Mutating a minibinder against a YbjN domain-containing protein

The starting design was a 76-residue helical minibinder, modelled with its N-terminal loop lying along a strand of the target and its first two helices resting on the surrounding surface. The target was a YbjN domain-containing protein from Alphaproteobacteria. Every structure and outcome here reflects a computer prediction of the interface, not a laboratory measurement.

Target sequence: MKAFVLGAVLACGMVSGANAQANSSDRPMTQFTRSALLSALSGIDAETEEQSGKPNISVTFDNGLMGDALLMACEDQQTSRNCLGTSILVTYETPDDATPAKVREAINEYNYRQNFGRAYLDPDGQITLRMYIIADGGITMANYKRQLALFSLSAAKLPDYVYGE

Starting design: MKNYYPYNPKLSAKQNRKIHKVYKEYIEKGYPSAKSGKIIYKFVQGEELTEEDKKEIAENPILLKYIKKFAAVKEE

In silico complex, binder last:
């Protein structure tokens, strides 16, 4: 290690502005904010689109797959303040040539074989894969990013079960 | 709620299973990105492509390859 680098880092106290960036490295979060979610998604090379007046965030992952993110269990749901949960989901069209029973069999096999997210038919018959991440007990930004990235990979596998031969 | 995985309800289920096969190849071999994925989604759905989208397709030979494959399935 070069002495200049160590000396400068060790000799300087942390200033308030720089602490926000240091806090995003390994310091556990106990709550999610909208800024933390956006930062995590950006950090895994996802693109996001926000809609005025809507708490949901449209996500496009770096594998091209699209999804929806929503902070949950918040002090104020509309402003996404002090949230304990992150919901991330992808939706899939039910094939016109499949019975509900066949779709449920495919979903069951997906859930049996895959570890990230749960698949289900919603009340409208839409196929959904959803994962919920909590901040309770502490979660690092690195872990948060890792779970979001793993979800995108898992979401890319569900269509093999539903649309595959 | 919006369907996020590429699927065109105006196409047959058989055509959409082929869409899935092409999309799987794109994810595995097509050097996917958020940008190219959005363009593919729009194209599969039949949404209007912007001039920026068309420029990206013209400048990205791999993306163009997959757009042509999706177009072939849509024309079956």
């Amino acid at each position: 290690m070069k002495a200049f680098v160590l000396g400068a880092v060790l000799a300087c106290g942390m200033v308030s502005g720089a602490n926000a960036q240091a806090n995003s490295s390994d310091r556990p979060m106990t709550q999610f904010t909208r800024s933390a979610l956006l930062s995590a998604l950006s950090g895994i090379d996802a693109e996001t689109e926000e809609q005025s007046g809507k708490p949901n965030i449209s996500v496009t992952f770096d594998n091209g797959l699209m999804g929806d993110a929503l902070l949950m269990a918040c002090e104020d749901q509309q402003t996404s303040r002090n949230c304990l949960g992150t919901s991330i989901l992808v939706t899939y069209e039910t094939p016109d040539d499949a019975t509900p029973a066949k779709v449920r069999e495919a979903i069951n096999e997906y859930n049996y074989r895959q570890n990230f997210g749960r698949a289900y038919l919603d009340p409208d018959g839409q196929i959904t894969l959803r994962m919920y991440i909590i901040a309770d007990g502490g979660i690092t930004m690195a872990n948060y990013k890792r779970q979001l990235a793993l979800f995108s990979l898992s979401a890319a596998k569900l269509p093999d079960y539903v649309y595959g031969e | 709620m919006k369907n996020y995985y590429p699927y065109n309800p105006k196409l047959s289920a058989k055509q959409n299973r082929k869409i899935h096969k092409v999309y799987k190849e794109y994810i595995e071999k097509g050097y996917p990105s958020a940008k190219s994925g959005k363009i593919i989604y729009k194209f599969v759905q039949g949404e209007e492509l912007t001039e920026e989208d068309k420029k990206e397709i013209a400048e990205n030979p791999i993306l163009l390859k997959y757009i042509k494959k999706f177009a072939a399935v849509k024309e079956e």

In the binder's loop, Tyr4 and Tyr5 formed backbone hydrogen bonds with target Thr91, and the Tyr5 ring sat among target Leu65, Tyr92, Pro159 and Tyr163. On the binder's first helix, Arg17 made a salt bridge with target Asp97, while His20 and Lys24 engaged target Asp160. On its second helix, Lys38 paired with target Glu47 and Tyr41 leaned on target Met66. Each variant was made from, and compared with, the best design so far, called the template.

The first mutation was N3S, and its predicted effect on binding was favorable. In the binder's loop, Asn3 had hydrogen-bonded to target Glu93 and Gln126. Serine gave up those side-chain bonds, lay against target Thr91, Tyr92 and Glu93, and bonded to Glu93 through its backbone. A smaller residue may have let the loop settle more comfortably along the strand, although binder Met1 and Lys2 lost some contact. N3S was carried forward.

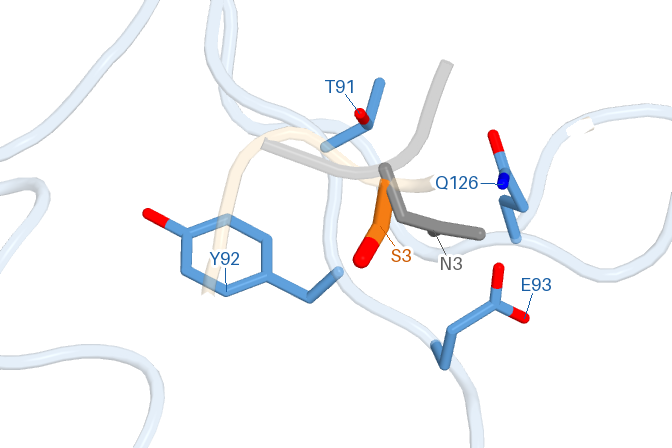
N3S beside target Thr91, Tyr92, Glu93 and Gln126, with the old side chain in gray, the new one in orange and target residues in blue. Here and below, any dashes link polar atoms that lie close in one sampled model; the discussion ignores those that don't recur across predictions.

With Y4D present, the binder's hold on the target was predicted to stay about the same. Binder Tyr4 had spread across target Met66, Gly67, Asp68, Leu89, Val90 and Thr91. Aspartate no longer reached Gly67, Asp68 or Leu89, but it added hydrogen bonds to the backbone and side chain of Thr91. The polar gain plausibly offset the lost packing, and the template kept its tyrosine.

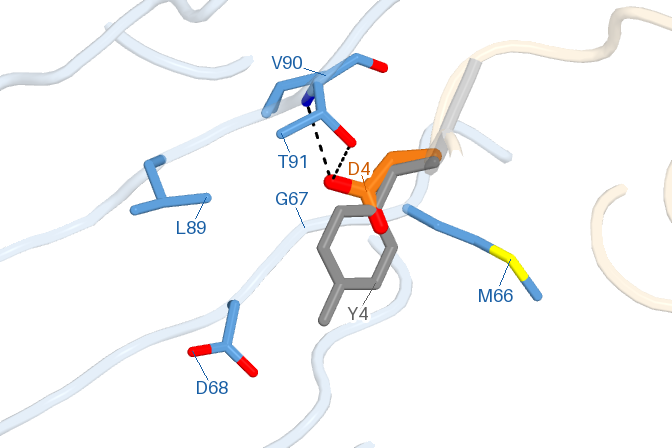
Y4D with target Met66, Gly67, Asp68, Leu89, Val90 and Thr91.

Introducing A13L into the binder's first helix sharply lowered its predicted affinity. Leucine touched target Asp97, just as alanine had. Elsewhere, the N-terminal loop's contacts shifted and binder Tyr23 lost its hydrogen bond to target Gly64. A long hydrophobic side chain may sit poorly against this acidic target loop, though the contacts hardly account for so large a drop. The mutation was discarded.

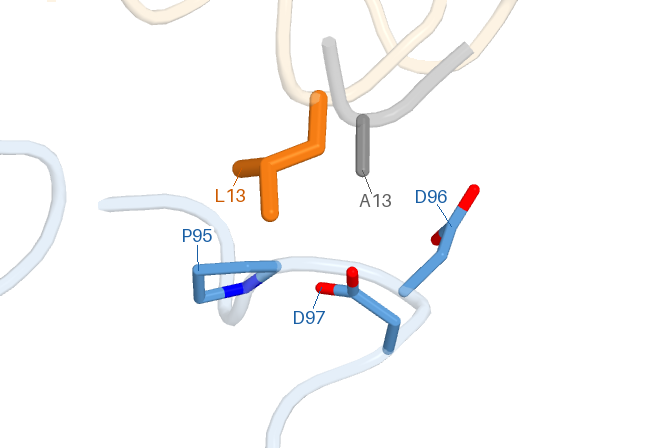
A13L next to target Pro95, Asp96 and Asp97.

There was reason to expect that S3D made binding much weaker. The variant could not be placed reliably on the target, so there were no new contacts to inspect. Binder Ser3 had lain against target Glu93, which makes repulsion between neighboring carboxylates a reasonable guess. Serine stayed.

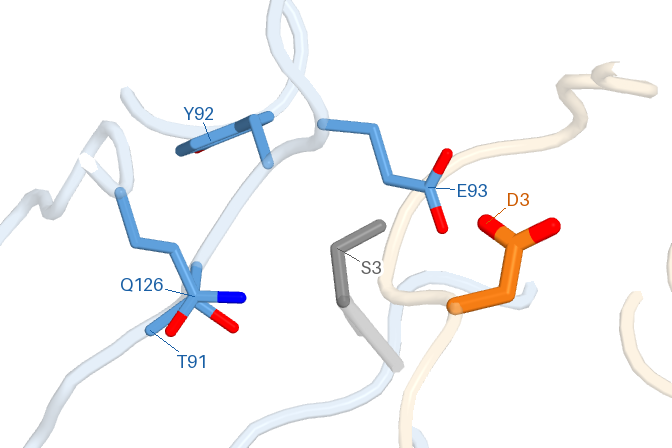
S3D shown with target Thr91, Tyr92, Glu93 and Gln126.

Under A13H+K24I, the computed affinity moved far downward. Both mutations lay on the binder's first helix. His13 reached target Pro95 and added a hydrogen bond to target Asp97, whereas Ile24 lost the lysine's salt bridge with target Asp160 and only grazed the surface. The bond from binder Tyr23 to target Gly64 also disappeared. Either the missing charge pair or the bulk at position 13 could have been responsible, and neither mutation was kept.

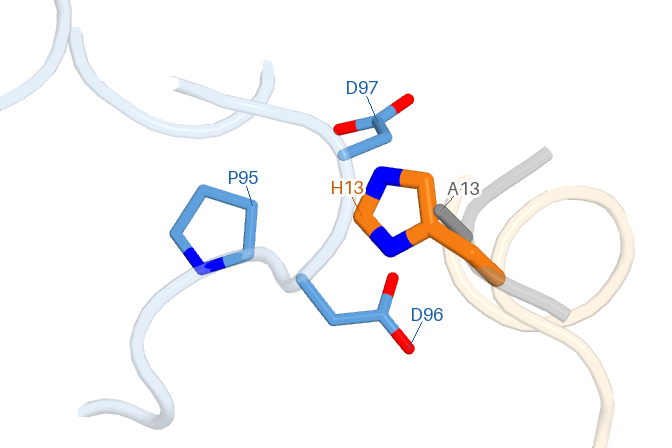
A13H next to target Pro95, Asp96 and Asp97.

All told, the A34L variant was predicted to bind more weakly. On the binder's second helix, leucine met the same target residues as alanine, Glu47 and Thr60. It found no new partner, and placing more hydrocarbon beside these polar groups may have carried a cost, although the contacts showed no clear cause. The template was unchanged.

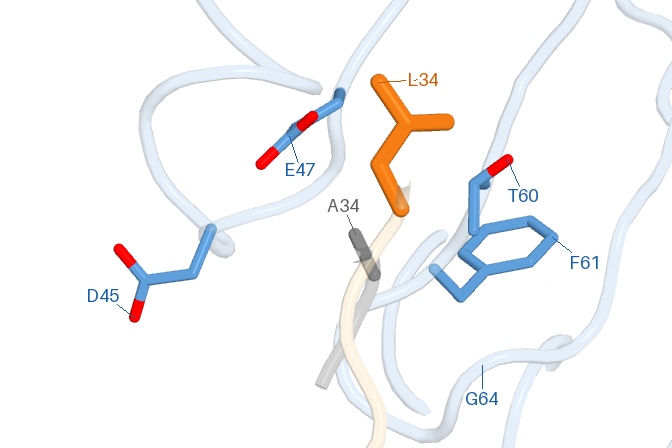
A34L among target Asp45, Glu47, Thr60, Phe61 and Gly64.

For Y4H, the predicted effect on binding was favorable. In the binder's loop, histidine gave up the tyrosine's reach to target Asp68 and Leu89 but still covered Met66, Gly67 and Val90, and it added hydrogen bonds to the backbone and side chain of target Thr91. Binder Lys38 also came against target Met66. Histidine seemed to combine the polar bonds that aspartate had offered with much of the packing of a ring. Y4H joined N3S in the template.

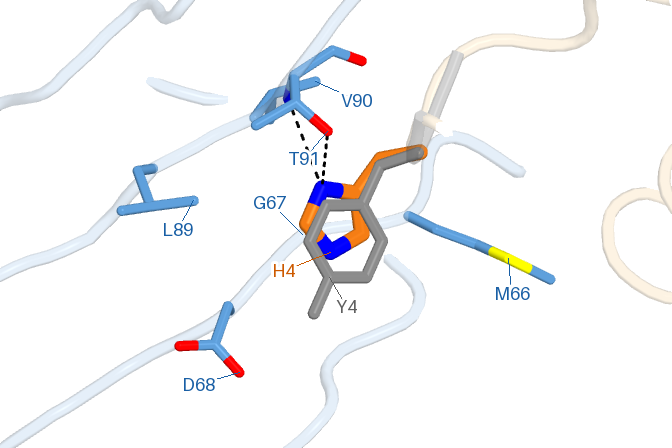
Y4H with target Met66, Gly67, Asp68, Leu89, Val90 and Thr91.

With I62V in place, the modelled hold on the target was essentially unchanged. This position on the binder's fourth helix made no lasting contact with the target as either isoleucine or valine, so trimming a methyl group probably mattered little to the interface. The mutation was not adopted.

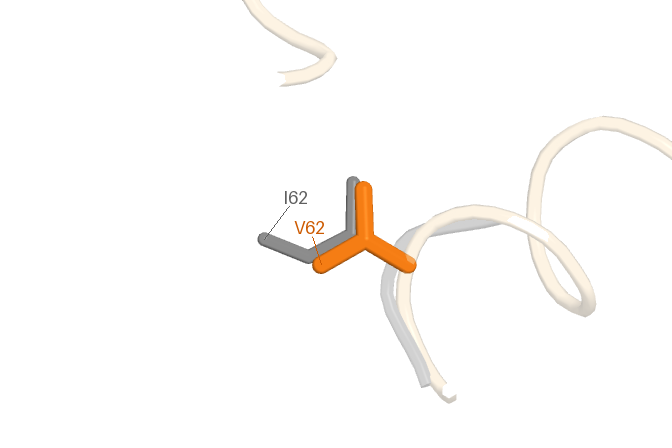
I62V, with no target residue near enough to be drawn.

Introducing A34K left the binder's predicted affinity about where it was. Lysine kept the alanine's contacts with target Glu47 and Thr60, extended to Asp45, Ala46 and Asp62, and gained hydrogen bonds to the target backbone. Meanwhile, binder Arg17 and Tyr23 lost their bonds to the backbones of target Tyr163 and Gly64, respectively. A positive charge should suit this acidic patch, but the local gains may have been cancelled by those losses. Alanine remained.

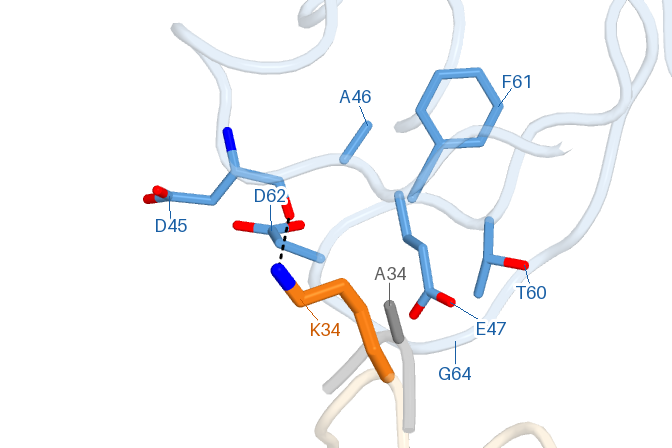
A34K among target Asp45, Ala46, Glu47, Thr60 and Asp62.

There was reason to expect that K24R+Y41F made binding weaker. On the binder's first helix, Arg24 preserved the salt bridge with target Asp160 and added a hydrogen bond to the backbone of target Ala156. On the second, Phe41 rested on target Met66 as the tyrosine had, but binder Lys38 lost its contact with that methionine. These modest changes did not reveal which mutation was costly, and both were dropped.

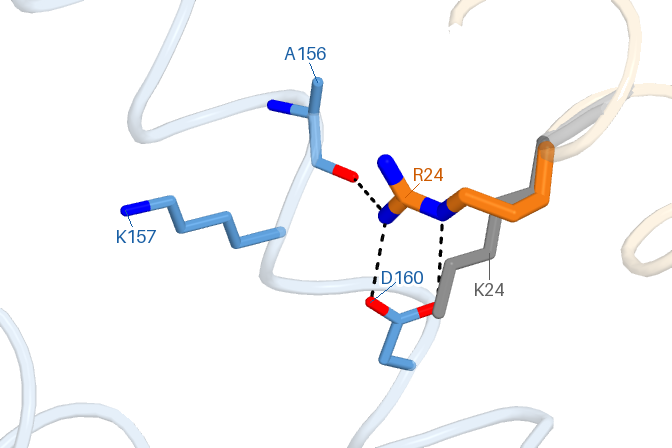
K24R near target Ala156, Lys157 and Asp160.

Under A13V+A34I, the computed affinity hardly moved. Binder Val13 extended its contact from target Asp97 to Pro95 and Asp96, and binder Ile34 added target Asp62, while binder Tyr23 and Ser33 lost hydrogen bonds to the target backbone. Leucine had been unfavorable at both mutated positions, so hydrophobicity alone seemed a poor explanation for those earlier results. Shape may matter, since valine and isoleucine branch closer to the backbone, but neither was tested alone. The template stood.

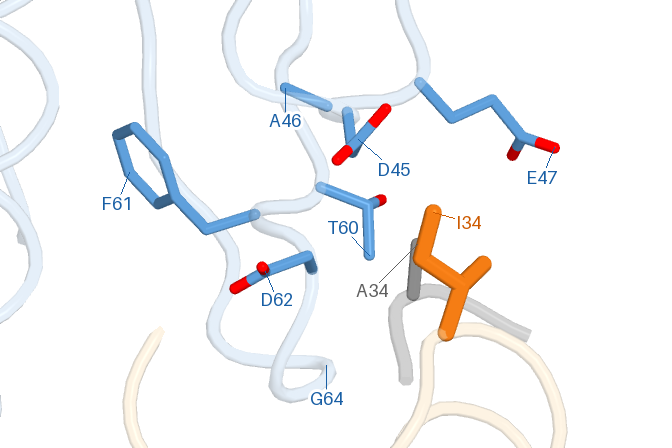
A34I among target Asp45, Ala46, Glu47, Thr60 and Asp62.

On balance, the H4V variant was predicted to bind far more weakly. Valine still touched target Met66, but it lost the histidine's packing with target Gly67 and Val90 and its side-chain hydrogen bonds to target Thr91. Neighboring binder Tyr5 lost its backbone bond to Thr91 too. Tyrosine had offered a broad ring, aspartate a polar group and histidine some of each, so valine probably suffered from offering neither. Histidine was retained.

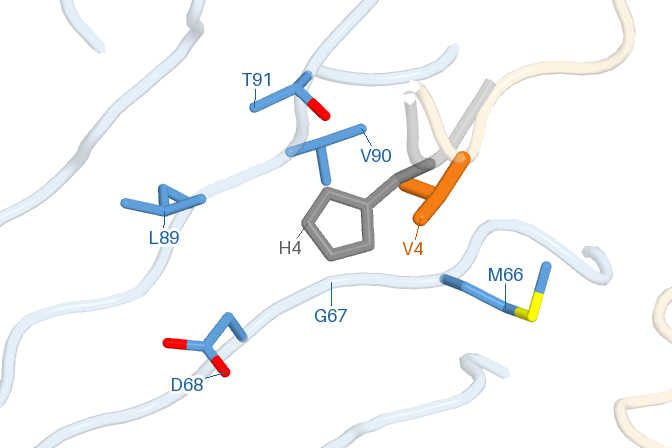
H4V with target Met66, Gly67, Asp68, Leu89, Val90 and Thr91.

For K24R alone, the predicted effect on binding was neutral. Like lysine, arginine lay against target Asp160 and formed a salt bridge with it, suggesting that either positive side chain would serve. This pointed to Y41F, alone or in combination with the arginine, as the likely liability in K24R+Y41F. The template kept Lys24.

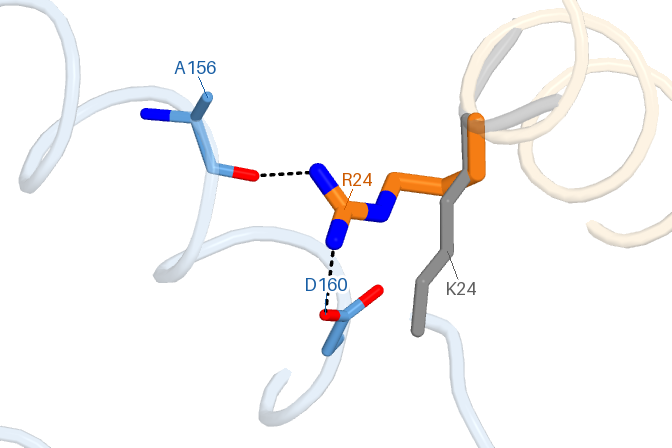
K24R near target Ala156 and Asp160.

With M1A present, the binder's grip was expected to remain much as before. Its first residue bonded to target Gln126 through the backbone, which alanine could do as well as methionine. The side chain appeared to contribute little, and the mutation was not carried forward.

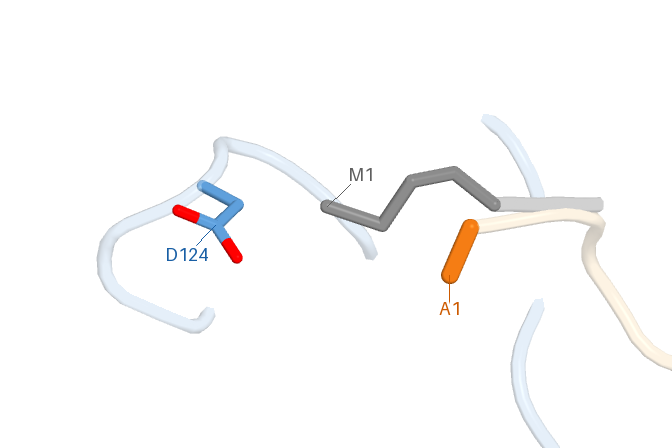
M1A shown with target Asp124.

Introducing Y26F into the binder's first helix roughly preserved its predicted affinity. Tyrosine had only brushed target Asn63, and phenylalanine made no persistent contact. The backbone bond between binder Ser33 and target Asp62 was lost without evident cost. The hydroxyl seemed dispensable, but removing it brought no gain, so Tyr26 stayed.

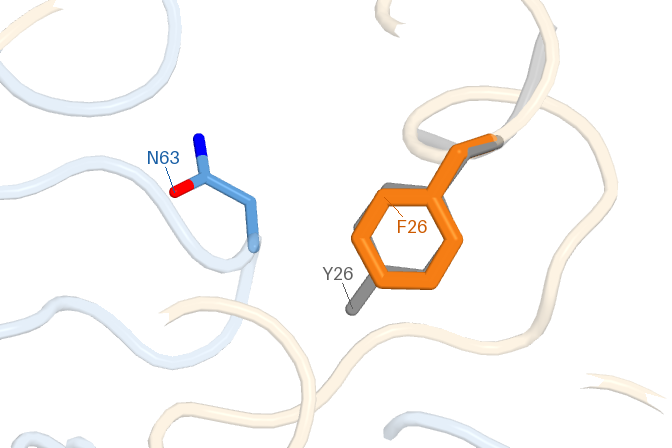
Y26F near target Asn63.

There was reason to expect that I27E made binding neither stronger nor weaker. At this position on the binder's first helix, both isoleucine and glutamate merely skimmed target Asn63 and Ala156. Some contacts elsewhere lapsed, including the bond from binder Tyr23 to target Gly64. The new charge was probably tolerated because it lay at the rim of the interface, and the template was left as it was.

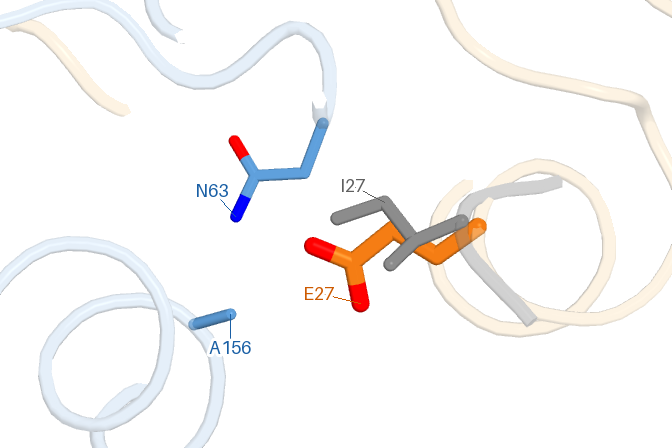
I27E near target Asn63 and Ala156.

Under Y5F+A72E, the modelled affinity moved downward. In the binder's loop, Phe5 kept the tyrosine's contacts with target Leu65, Tyr92, Pro159 and Tyr163 and its backbone bond to Thr91. Position 72, on the binder's fourth helix, had no stable contact with the target before or after. Binder Met1 lost its bond to target Gln126, and binder Lys38 slipped off target Met66. The missing hydroxyl or the added negative charge on a binder facing an acidic site could have mattered, but the contacts did not settle it. Neither mutation was kept.

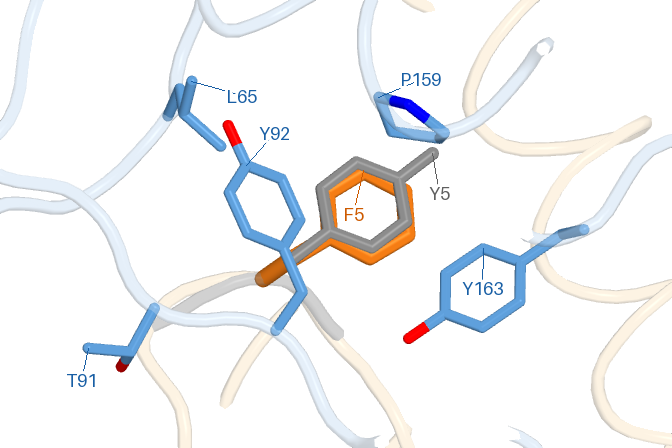
Y5F among target Leu65, Thr91, Tyr92, Pro159 and Tyr163.

All told, the P9K+P32A variant was predicted to bind more strongly. Both positions lay in binder loops. Pro9 had made no consistent contact, whereas Lys9 reached target Glu93 and formed a salt bridge. Binder Ala32 touched target Asn63 as the proline had. The gain came even though binder Ser33 lost its backbone bond to target Asp62 and binder Glu28 came near the like-charged target Asp160. The new salt bridge is an appealing explanation, but replacing prolines also frees the backbone, and the two mutations were never separated. Both were carried forward.

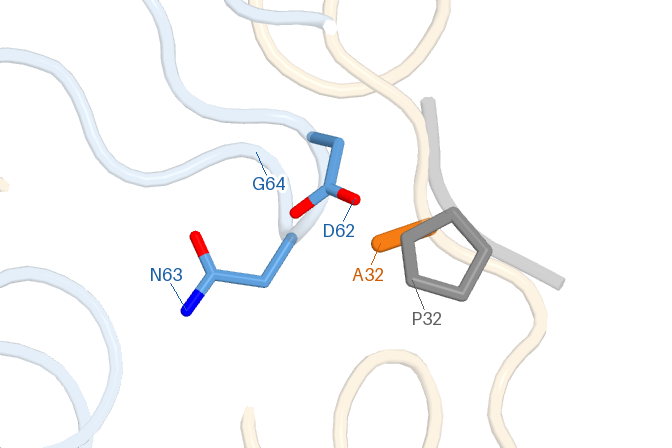
P32A beside target Asp62, Asn63 and Gly64.

The best design overall was therefore N3S+Y4H+P9K+P32A. It was predicted to bind far better than the starting design, and its interface was modelled with confidence.

Final design: MKSHYPYNKKLSAKQNRKIHKVYKEYIEKGYASAKSGKIIYKFVQGEELTEEDKKEIAENPILLKYIKKFAAVKEE

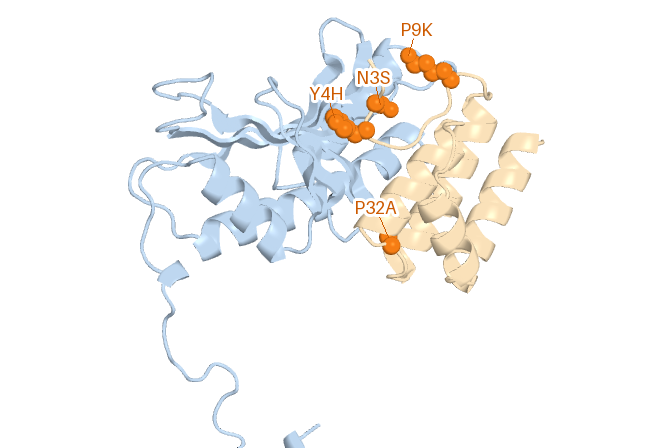
The whole final complex, with the target in pale blue, the binder in pale orange and the side chains that differ from the start as orange spheres.

For this target, the predictions favored a binder loop that paired its backbone with the strand at target Thr91. Binder position 3 did best with a small, uncharged serine, and position 4 with histidine, a ring able both to pack near target Met66 and to hydrogen-bond to Thr91. The aromatic binder Tyr5 stayed nestled among target Leu65, Tyr92, Pro159 and Tyr163. Around this loop, the favored design answered the target's acids with positive side chains: binder Lys9 for target Glu93, Arg17 for Asp97, Lys38 for Glu47, and lysine or arginine at position 24 for Asp160, supported by binder His20. The roles of binder Arg17, His20 and Lys38 rested on modelled contacts alone, since they were never mutated.

The predictions disfavored aspartate at binder position 3, valine at position 4 and leucine at positions 13 or 34, where nothing tried improved on alanine. Less directly, through paired mutations, they argued against removing the positive charge at position 24 or the hydroxyls of binder Tyr5 and Tyr41. Binder positions 1, 26, 27 and 62, at or beyond the edge of the interface, tolerated the changes tried but offered no predicted gain.